# Reshaping an antibody against a centipede toxin

The surface this antibody covered on U-scoloptoxin(16)-Sm1a, from Scolopendra morsitans, was built mostly of strands, where aromatic rings lay among glutamines, an asparagine and an arginine. Neighbouring loops and a short helical stretch added a tyrosine, a proline and further charges. Every structure and outcome here was computed, and none was measured.

Target sequence: VEAGGRKHKHQEVCIGSDGKGHQLNQFWYDNGNCRRFYCYKDEDGLVIEQTTNCELAVAENDCRIKPGKAGRYPDCCPSVECPQESKAS

Starting antibody Fv: VH: EVQLVESGGGLVQPGGSLRLSCAASGFSFRHYFMNWVRQAPGKGLEWVGQIKAKELGYTTHYAESVKGRFTISRDDSKNSLYLQMNSLKTEDTAVYYCARLENAPGDETQYWGQGTTVTVSS VL: DIVMTQTPLSLSVTPGQPASISCKSSQSLLAVDGINWLNWVLQKPGQSPQRLIYEASNRASGVPDRFSGSGSGTDFTLKISRVEAEDVGVYYCMQNLNPFTFGQGTKLEIK

Co-folded model of the target and the binder:
Amino acid sequence: VEAGGRKHKHQEVCIGSDGKGHQLNQFWYDNGNCRRFYCYKDEDGLVIEQTTNCELAVAENDCRIKPGKAGRYPDCCPSVECPQESKAS
Amino acid sequence: EVQLVESGGGLVQPGGSLRLSCAASGFSFRHYFMNWVRQAPGKGLEWVGQIKAKELGYTTHYAESVKGRFTISRDDSKNSLYLQMNSLKTEDTAVYYCARLENAPGDETQYWGQGTTVTVSS
Amino acid sequence: DIVMTQTPLSLSVTPGQPASISCKSSQSLLAVDGINWLNWVLQKPGQSPQRLIYEASNRASGVPDRFSGSGSGTDFTLKISRVEAEDVGVYYCMQNLNPFTFGQGTKLEIK
């Protein structure tokens, strides 16, 4: 069993978490959880679903967590905002 | 706010090499698949190839007409897309566009650069 | 590769008159999700291309309602109900099912 992605041998469509079939070589999104999905066939002809989640945002020191914008991945991901350092000096 | 700016075009002899660059701004470049599209003088648009995002291993896909001669790469730390063109032919003469082409339900937008011109002639 | 064939390759239209452009694909663009992965793109003189129609029949934001797309499977049509001077340019059909290919383009001119 492959980790990180869902493997559906001999399946010509990806069944997403929304319960619907999705076409190969296209994105779709779960905006509620800010996730992006992509389905493709690997070199053996197996349908692979790649799930992409936001990076974990952890604020340390003087940084703060900035909430994501409304919309879809990656705009909806939270980010870490830190005090800006001078550049090129 | 999204901008894509190509550079590196010029005149080159058949059999030569050239490297194009595309500087991206106004979006989270590293999360998007990126494409090159070309347009020969007086001709239509031709998709050249695509490079995927990091989570898909930066894998690439090319049109048959350029496979084996062109290499797409990216540097996410510099928000930059590249096209290395080797073994150039006169039919490679074109304006080359950097493009963000979304392939998702409900996606109605595309982003294109202004293009950079490559001329392959003796 | 999925081959896209446009007809006509050139159109000269009197302002205010309709125009129609046909696009045929070598493979069905009707996906298992019921979506036709077919777009219409306009390149105005001196400009980069812009999407007019996505999913065969949906107008992109800001596109006038005189533009309409129809068709399914392998046969698609773009119609302009009343051509205006600002509509000049080259129209491409483009499939985005796997991965991308364009038709040859149809040049629209005002006569």

Numbering runs sequentially along each chain. Antibody residues are marked heavy or light, and unmarked residues belong to the target.

At the start, CDR-H1 and CDR-H2 covered F27, Y38, Y40, Y73 and P74, while heavy E55 paired with R36 and heavy R30 with the target's own E55. CDR-H3 bonded to the backbone at N25 and F27, and the light chain met V13, Q23, N25 and Q26. Each mutant was made from the best design so far, called the reference.

## 1. Heavy H31F

Heavy H31F likely made the antibody a looser binder than the reference. In CDR-H1, phenylalanine kept the backbone hydrogen bond to R36 and traded packing against P74 for T52, but could not replace histidine's hydrogen bond to Y73. The salt bridge from heavy E55 to R36 also disappeared, so polar losses may have outweighed the new packing in this setting.

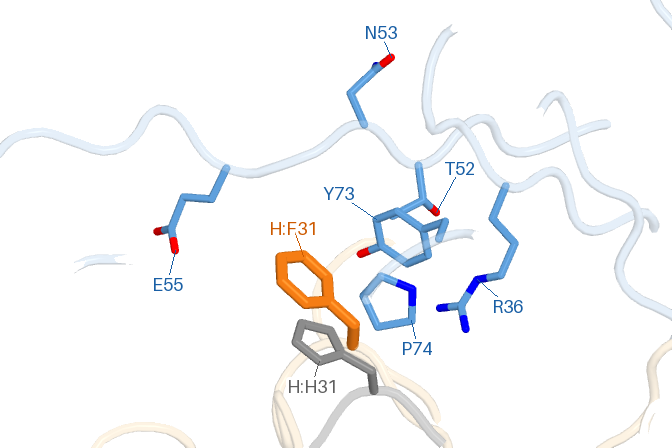
Heavy H31F near R36, T52, Y73 and P74, with the old side chain gray, the new one orange and target residues blue. Dashes in these pictures mark polar contacts in a single prediction; the description keeps to bonds found in a majority of the models.

## 2. Light N98T

With light N98T, the antibody likely ranked alongside the reference as a binder. Asparagine in CDR-L3 had hydrogen-bonded to N25, which the shorter threonine only grazed. Bonds to Y73 and T52 also went, but gains including a salt bridge from heavy E102 to R36 may have compensated.

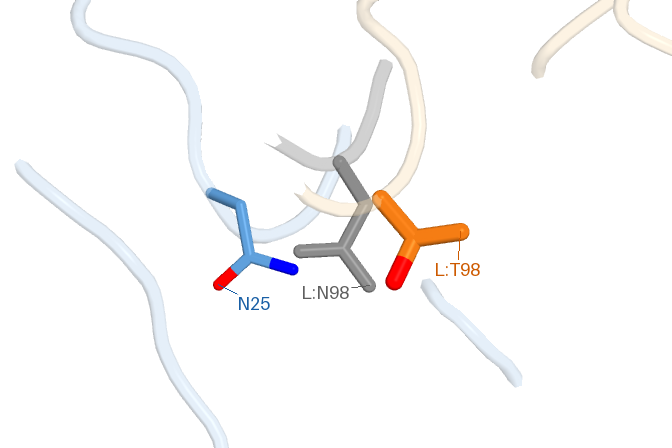
Light N98T beside target N25.

## 3. Heavy P105L

Next came heavy P105L, which diminished predicted binding. The CDR-H3 proline had only brushed F27, whereas leucine bonded through its backbone to R72, and heavy E108 gained a salt bridge there. Heavy H31 lost its packing against P74. Proline restricts backbone motion, so its value may have lain in shaping the loop.

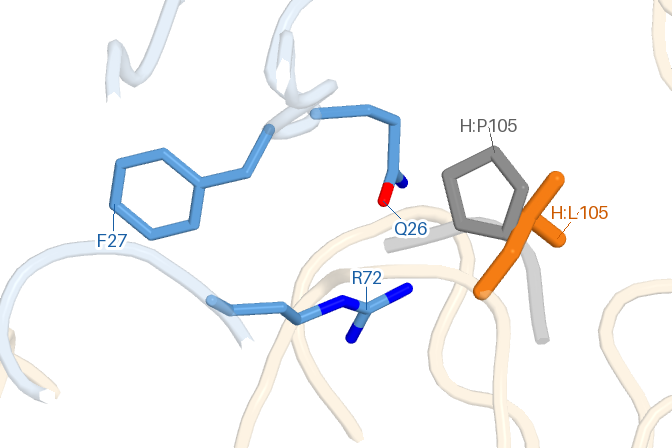
Heavy P105L with target Q26, F27 and R72.

## 4. Heavy A104N + light W37Y

Heavy A104N + light W37Y likely left binding neither tighter nor looser. The CDR-H3 position exchanged packing against F27 for a backbone hydrogen bond to Q26. In CDR-L1, tyrosine preserved tryptophan's contact with Q26 and added Q23, suggesting that a smaller ring could serve there.

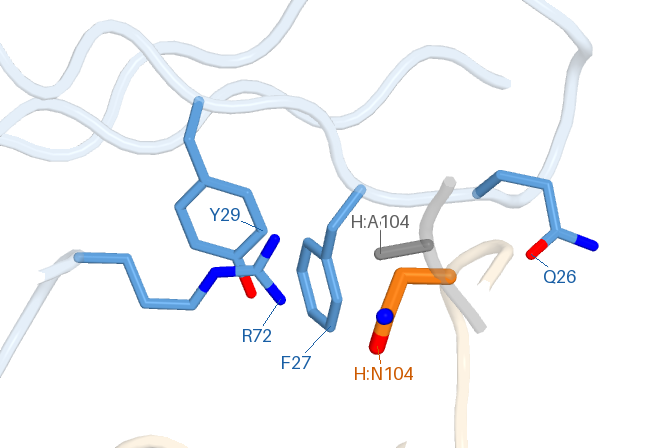
Heavy A104N with target Q26, F27, Y29 and R72.

## 5. Heavy P105N + heavy D107W

With heavy P105N + heavy D107W, the antibody likely fell below the reference as a binder. Asparagine made a backbone bond to R72, and tryptophan lay against that arginine, which aspartate had scarcely reached. These gains did not explain the decline. Losing proline's rigidity or a negative charge near R72 could have contributed.

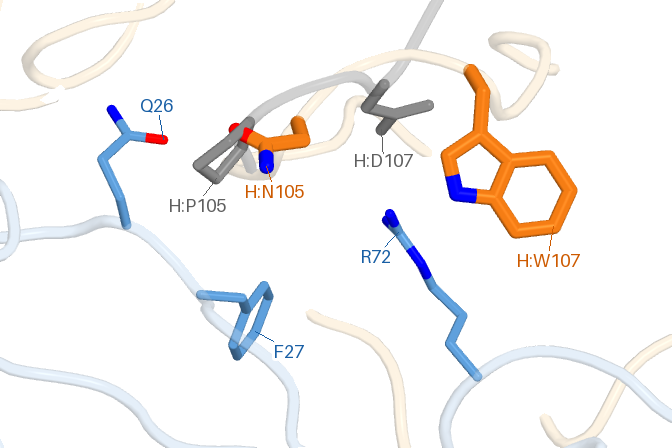
Heavy P105N + heavy D107W near target Q26, F27 and R72.

## 6. Heavy F33Y

This mutant carried heavy F33Y, and modelled binding weakened. The CDR-H1 phenylalanine had nestled against the rings of F27 and Y38. The tyrosine version could not be placed reliably, so a poor fit for its added hydroxyl remained only a guess.

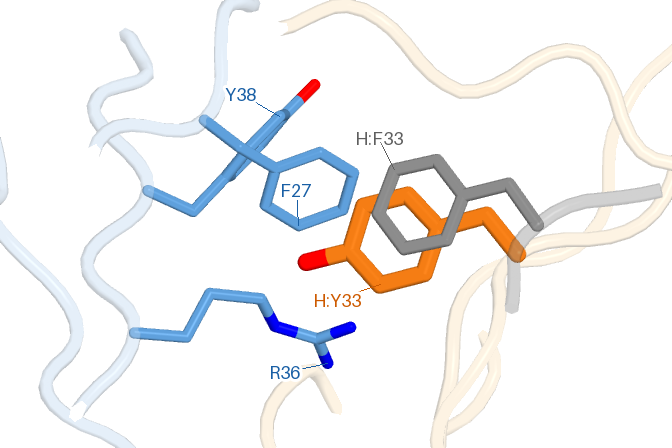
Heavy F33Y with target F27, R36 and Y38.

## 7. Heavy L56V + heavy E102R

Heavy L56V + heavy E102R likely loosened binding. In CDR-H2, the shorter valine retained Y38 and Q50 but no longer reached Y40. In CDR-H3, arginine gave up glutamate's hydrogen bond to Y29 and found no lasting partner. Either loss could have mattered, as could the broken bond from heavy E55 to T52.

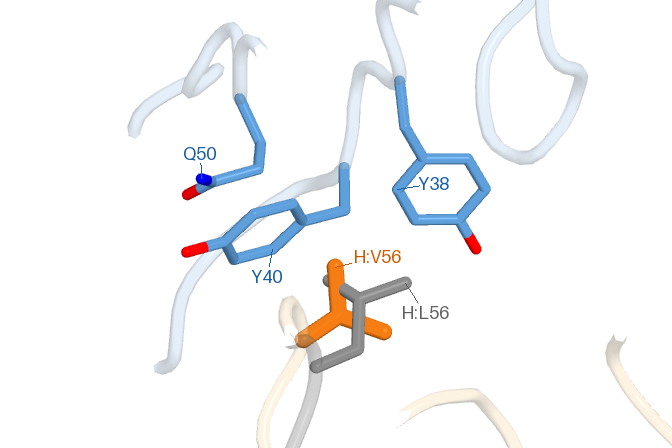
Heavy L56V beside target Y38, Y40 and Q50.

## 8. Heavy E55D

With heavy E55D, the antibody likely ranked above the reference as a binder. Like glutamate, the CDR-H2 aspartate formed a salt bridge with R36 and both bonded to and packed against T52. Elsewhere, heavy A104 reached Y29 and light V32 reached H22. The shorter acid may have let this particular design settle differently, though its own contacts offered no explanation. This mutant became the reference.

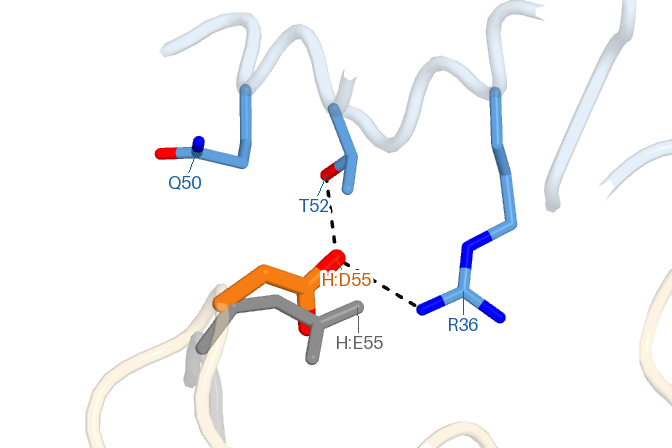
Heavy E55D with target R36, Q50 and T52.

## 9. Heavy F33I + light N98V

The pair heavy F33I + light N98V left predicted binding essentially unaffected. Isoleucine held F27 but lost Y38, while valine exchanged the hydrogen bond to N25 for packing against H10. Light I2 and light Q27 also engaged H10, perhaps offsetting the losses.

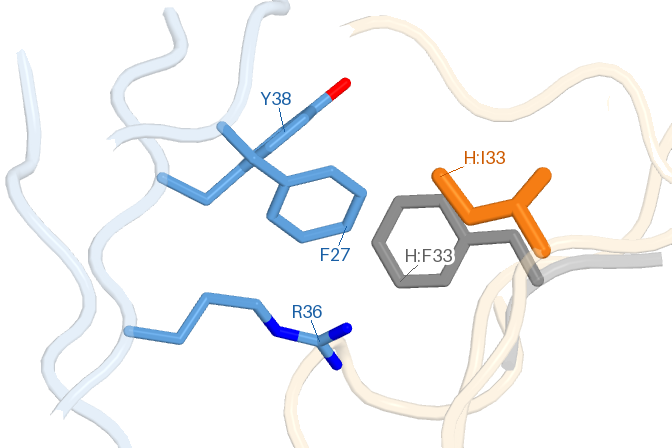
Heavy F33I near target F27, R36 and Y38.

## 10. Heavy P105Y + light V32L

Heavy P105Y + light V32L likely made a slightly looser binder. Tyrosine kept the backbone bond to R72 that proline made in this reference, packed against Q26 and W28, and bonded to the backbones of Q23 and F27. In CDR-L1, leucine retained V13 but swapped H22 and Q23 for Q11. Removing proline may again have carried a cost, though the two effects could not be separated.

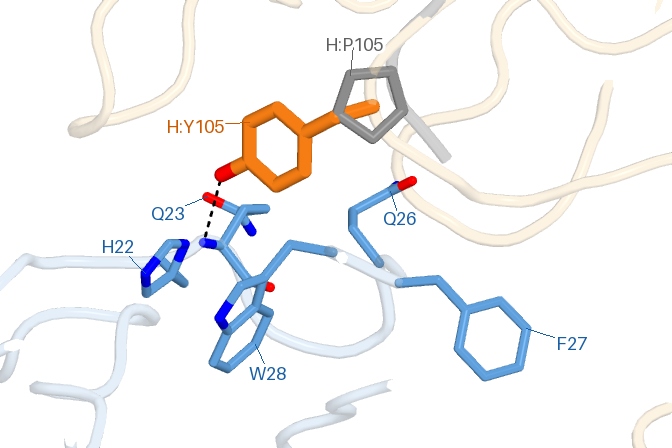
Heavy P105Y among target Q23, Q26, F27 and W28.

## 11. Heavy S28T

With heavy S28T, predicted binding probably ranked below the reference, although the call was uncertain. Neither side chain at this CDR-H1 position touched the target consistently. Contacts shifted elsewhere, including loss of the bond from heavy P105 to R72, with no clear link to the added methyl group.

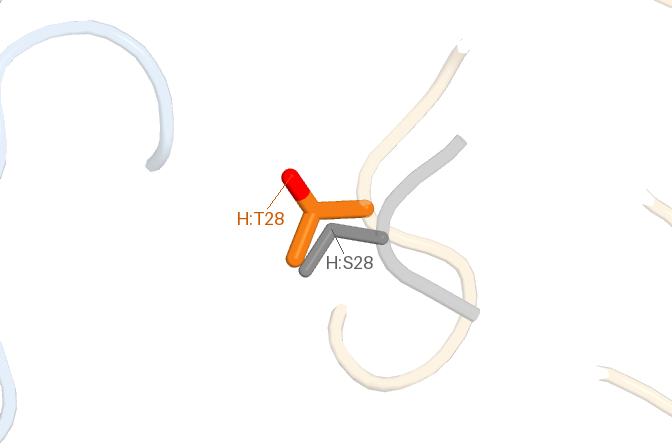
Heavy S28T, with no target residue near enough to draw.

## 12. Light L97Y + light P99F

Light L97Y + light P99F, both in CDR-L3, enhanced predicted binding. Tyrosine stayed against Q23, and the position's backbone hydrogen bond moved from Q26 to Q23. Phenylalanine rested against N25, where proline had lacked a stable contact. Flat rings can pack well against side-chain amides, which may explain the gain, but neither substitution was tested alone. Both were carried forward.

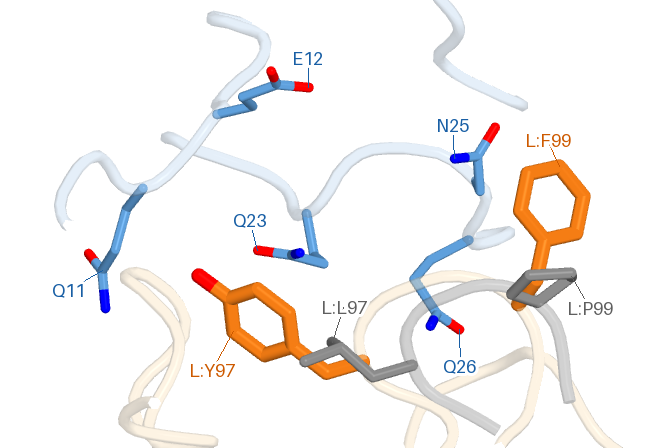
Light L97Y + light P99F near target Q23, N25 and Q26.

## 13. Heavy D55E

Heavy D55E likely made the antibody neither tighter nor looser as a binder. Restoring glutamate preserved the contacts with R36 and T52, and heavy H31 regained its bond to Y73. Aspartate's earlier advantage therefore seemed to depend on the surrounding design. The reference kept aspartate.

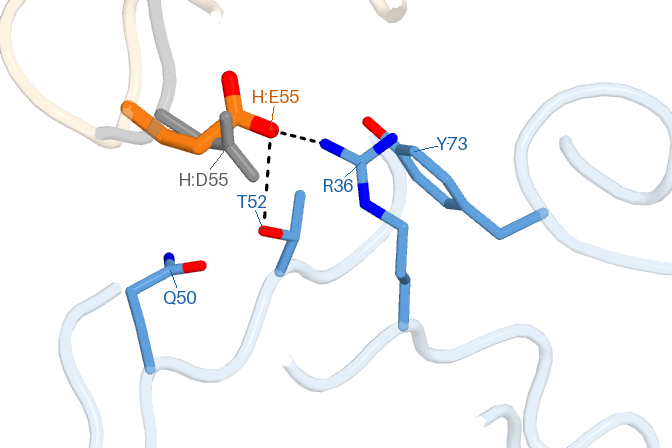
Heavy D55E with target R36, Q50, T52 and Y73.

## 14. Heavy H31F + heavy T109R

With heavy H31F + heavy T109R, the antibody likely rose above the reference as a binder. Phenylalanine kept the backbone bond to R36 and the packing against Y73 and P74, and added target E55. The CDR-H3 arginine, like the threonine before it, made no persistent contact, but neighbouring heavy E108 gained a salt bridge to R72.

Unlike in the first mutant, histidine had no bond to Y73 to surrender, and the R36 salt bridge survived. The changed background, an indirect effect of arginine, or both could explain the reversal. Both substitutions were kept.

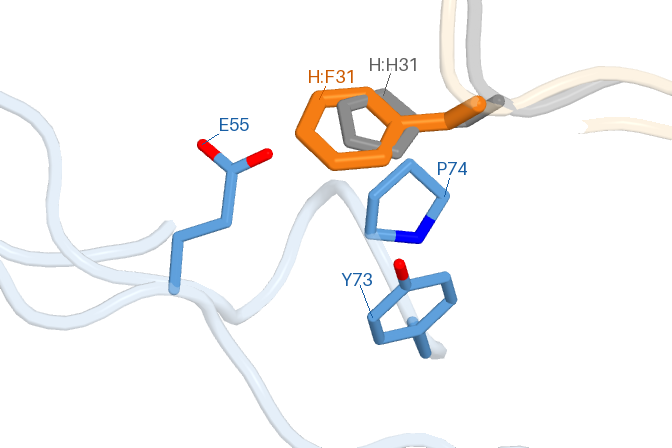
Heavy H31F beside target E55, Y73 and P74.

## 15. Heavy F31Y + heavy A104G

This mutant combined heavy F31Y + heavy A104G, and computed binding stayed about the same. Tyrosine retained R36, Y73 and P74 but lost target E55. Glycine gave up alanine's packing against F27 and made a backbone bond to Q26. Heavy N103 picked up packing against F27, possibly balancing the exchange.

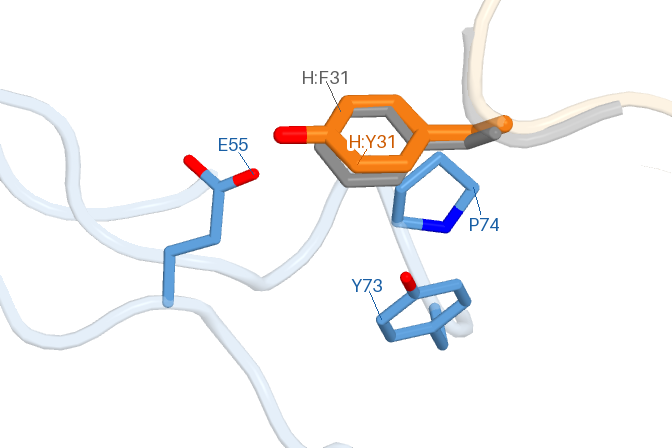
Heavy F31Y beside target E55, Y73 and P74.

## The resulting antibody

Mutant 14 was the best overall, with predicted binding ranked far above the start. It carried heavy H31F + heavy E55D + heavy T109R + light L97Y + light P99F.

Final sequence: VH: EVQLVESGGGLVQPGGSLRLSCAASGFSFRFYFMNWVRQAPGKGLEWVGQIKAKDLGYTTHYAESVKGRFTISRDDSKNSLYLQMNSLKTEDTAVYYCARLENAPGDERQYWGQGTTVTVSS VL: DIVMTQTPLSLSVTPGQPASISCKSSQSLLAVDGINWLNWVLQKPGQSPQRLIYEASNRASGVPDRFSGSGSGTDFTLKISRVEAEDVGVYYCMQNYNFFTFGQGTKLEIK

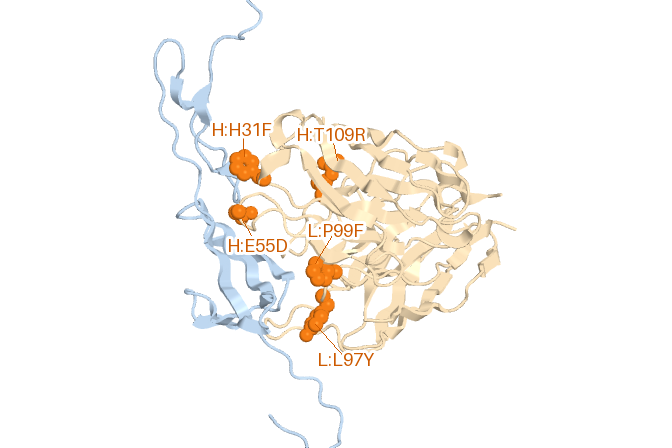
The final complex, with the target pale blue, the antibody pale orange and side chains changed from the start as orange spheres.

## What this target wants from a binder

The predictions favored hydrophobic cover for the target's aromatic patch, with heavy F33 against F27 and Y38, and heavy L56 reaching Y38, Y40 and Q50. Around it lay complementary charges: an acid of either length at heavy 55 for R36, heavy R30 for target E55, and heavy E108 for R72. Heavy N103, never varied, bonded to the target backbone.

They also favored paired aromatic rings at light 97 and 99, against Q23 and N25. Phenylalanine at heavy 31, against Y73 and P74, came out ahead only in the later design together with heavy R109. Heavy 104, light 37 and light 98 appeared tolerant of the changes tried.

The modelling argued against tyrosine at heavy 33, and against shortening heavy L56 while reversing the charge at heavy 102. It also favored leaving heavy P105 alone, since every mutant that replaced it ranked lower, even when new contacts appeared.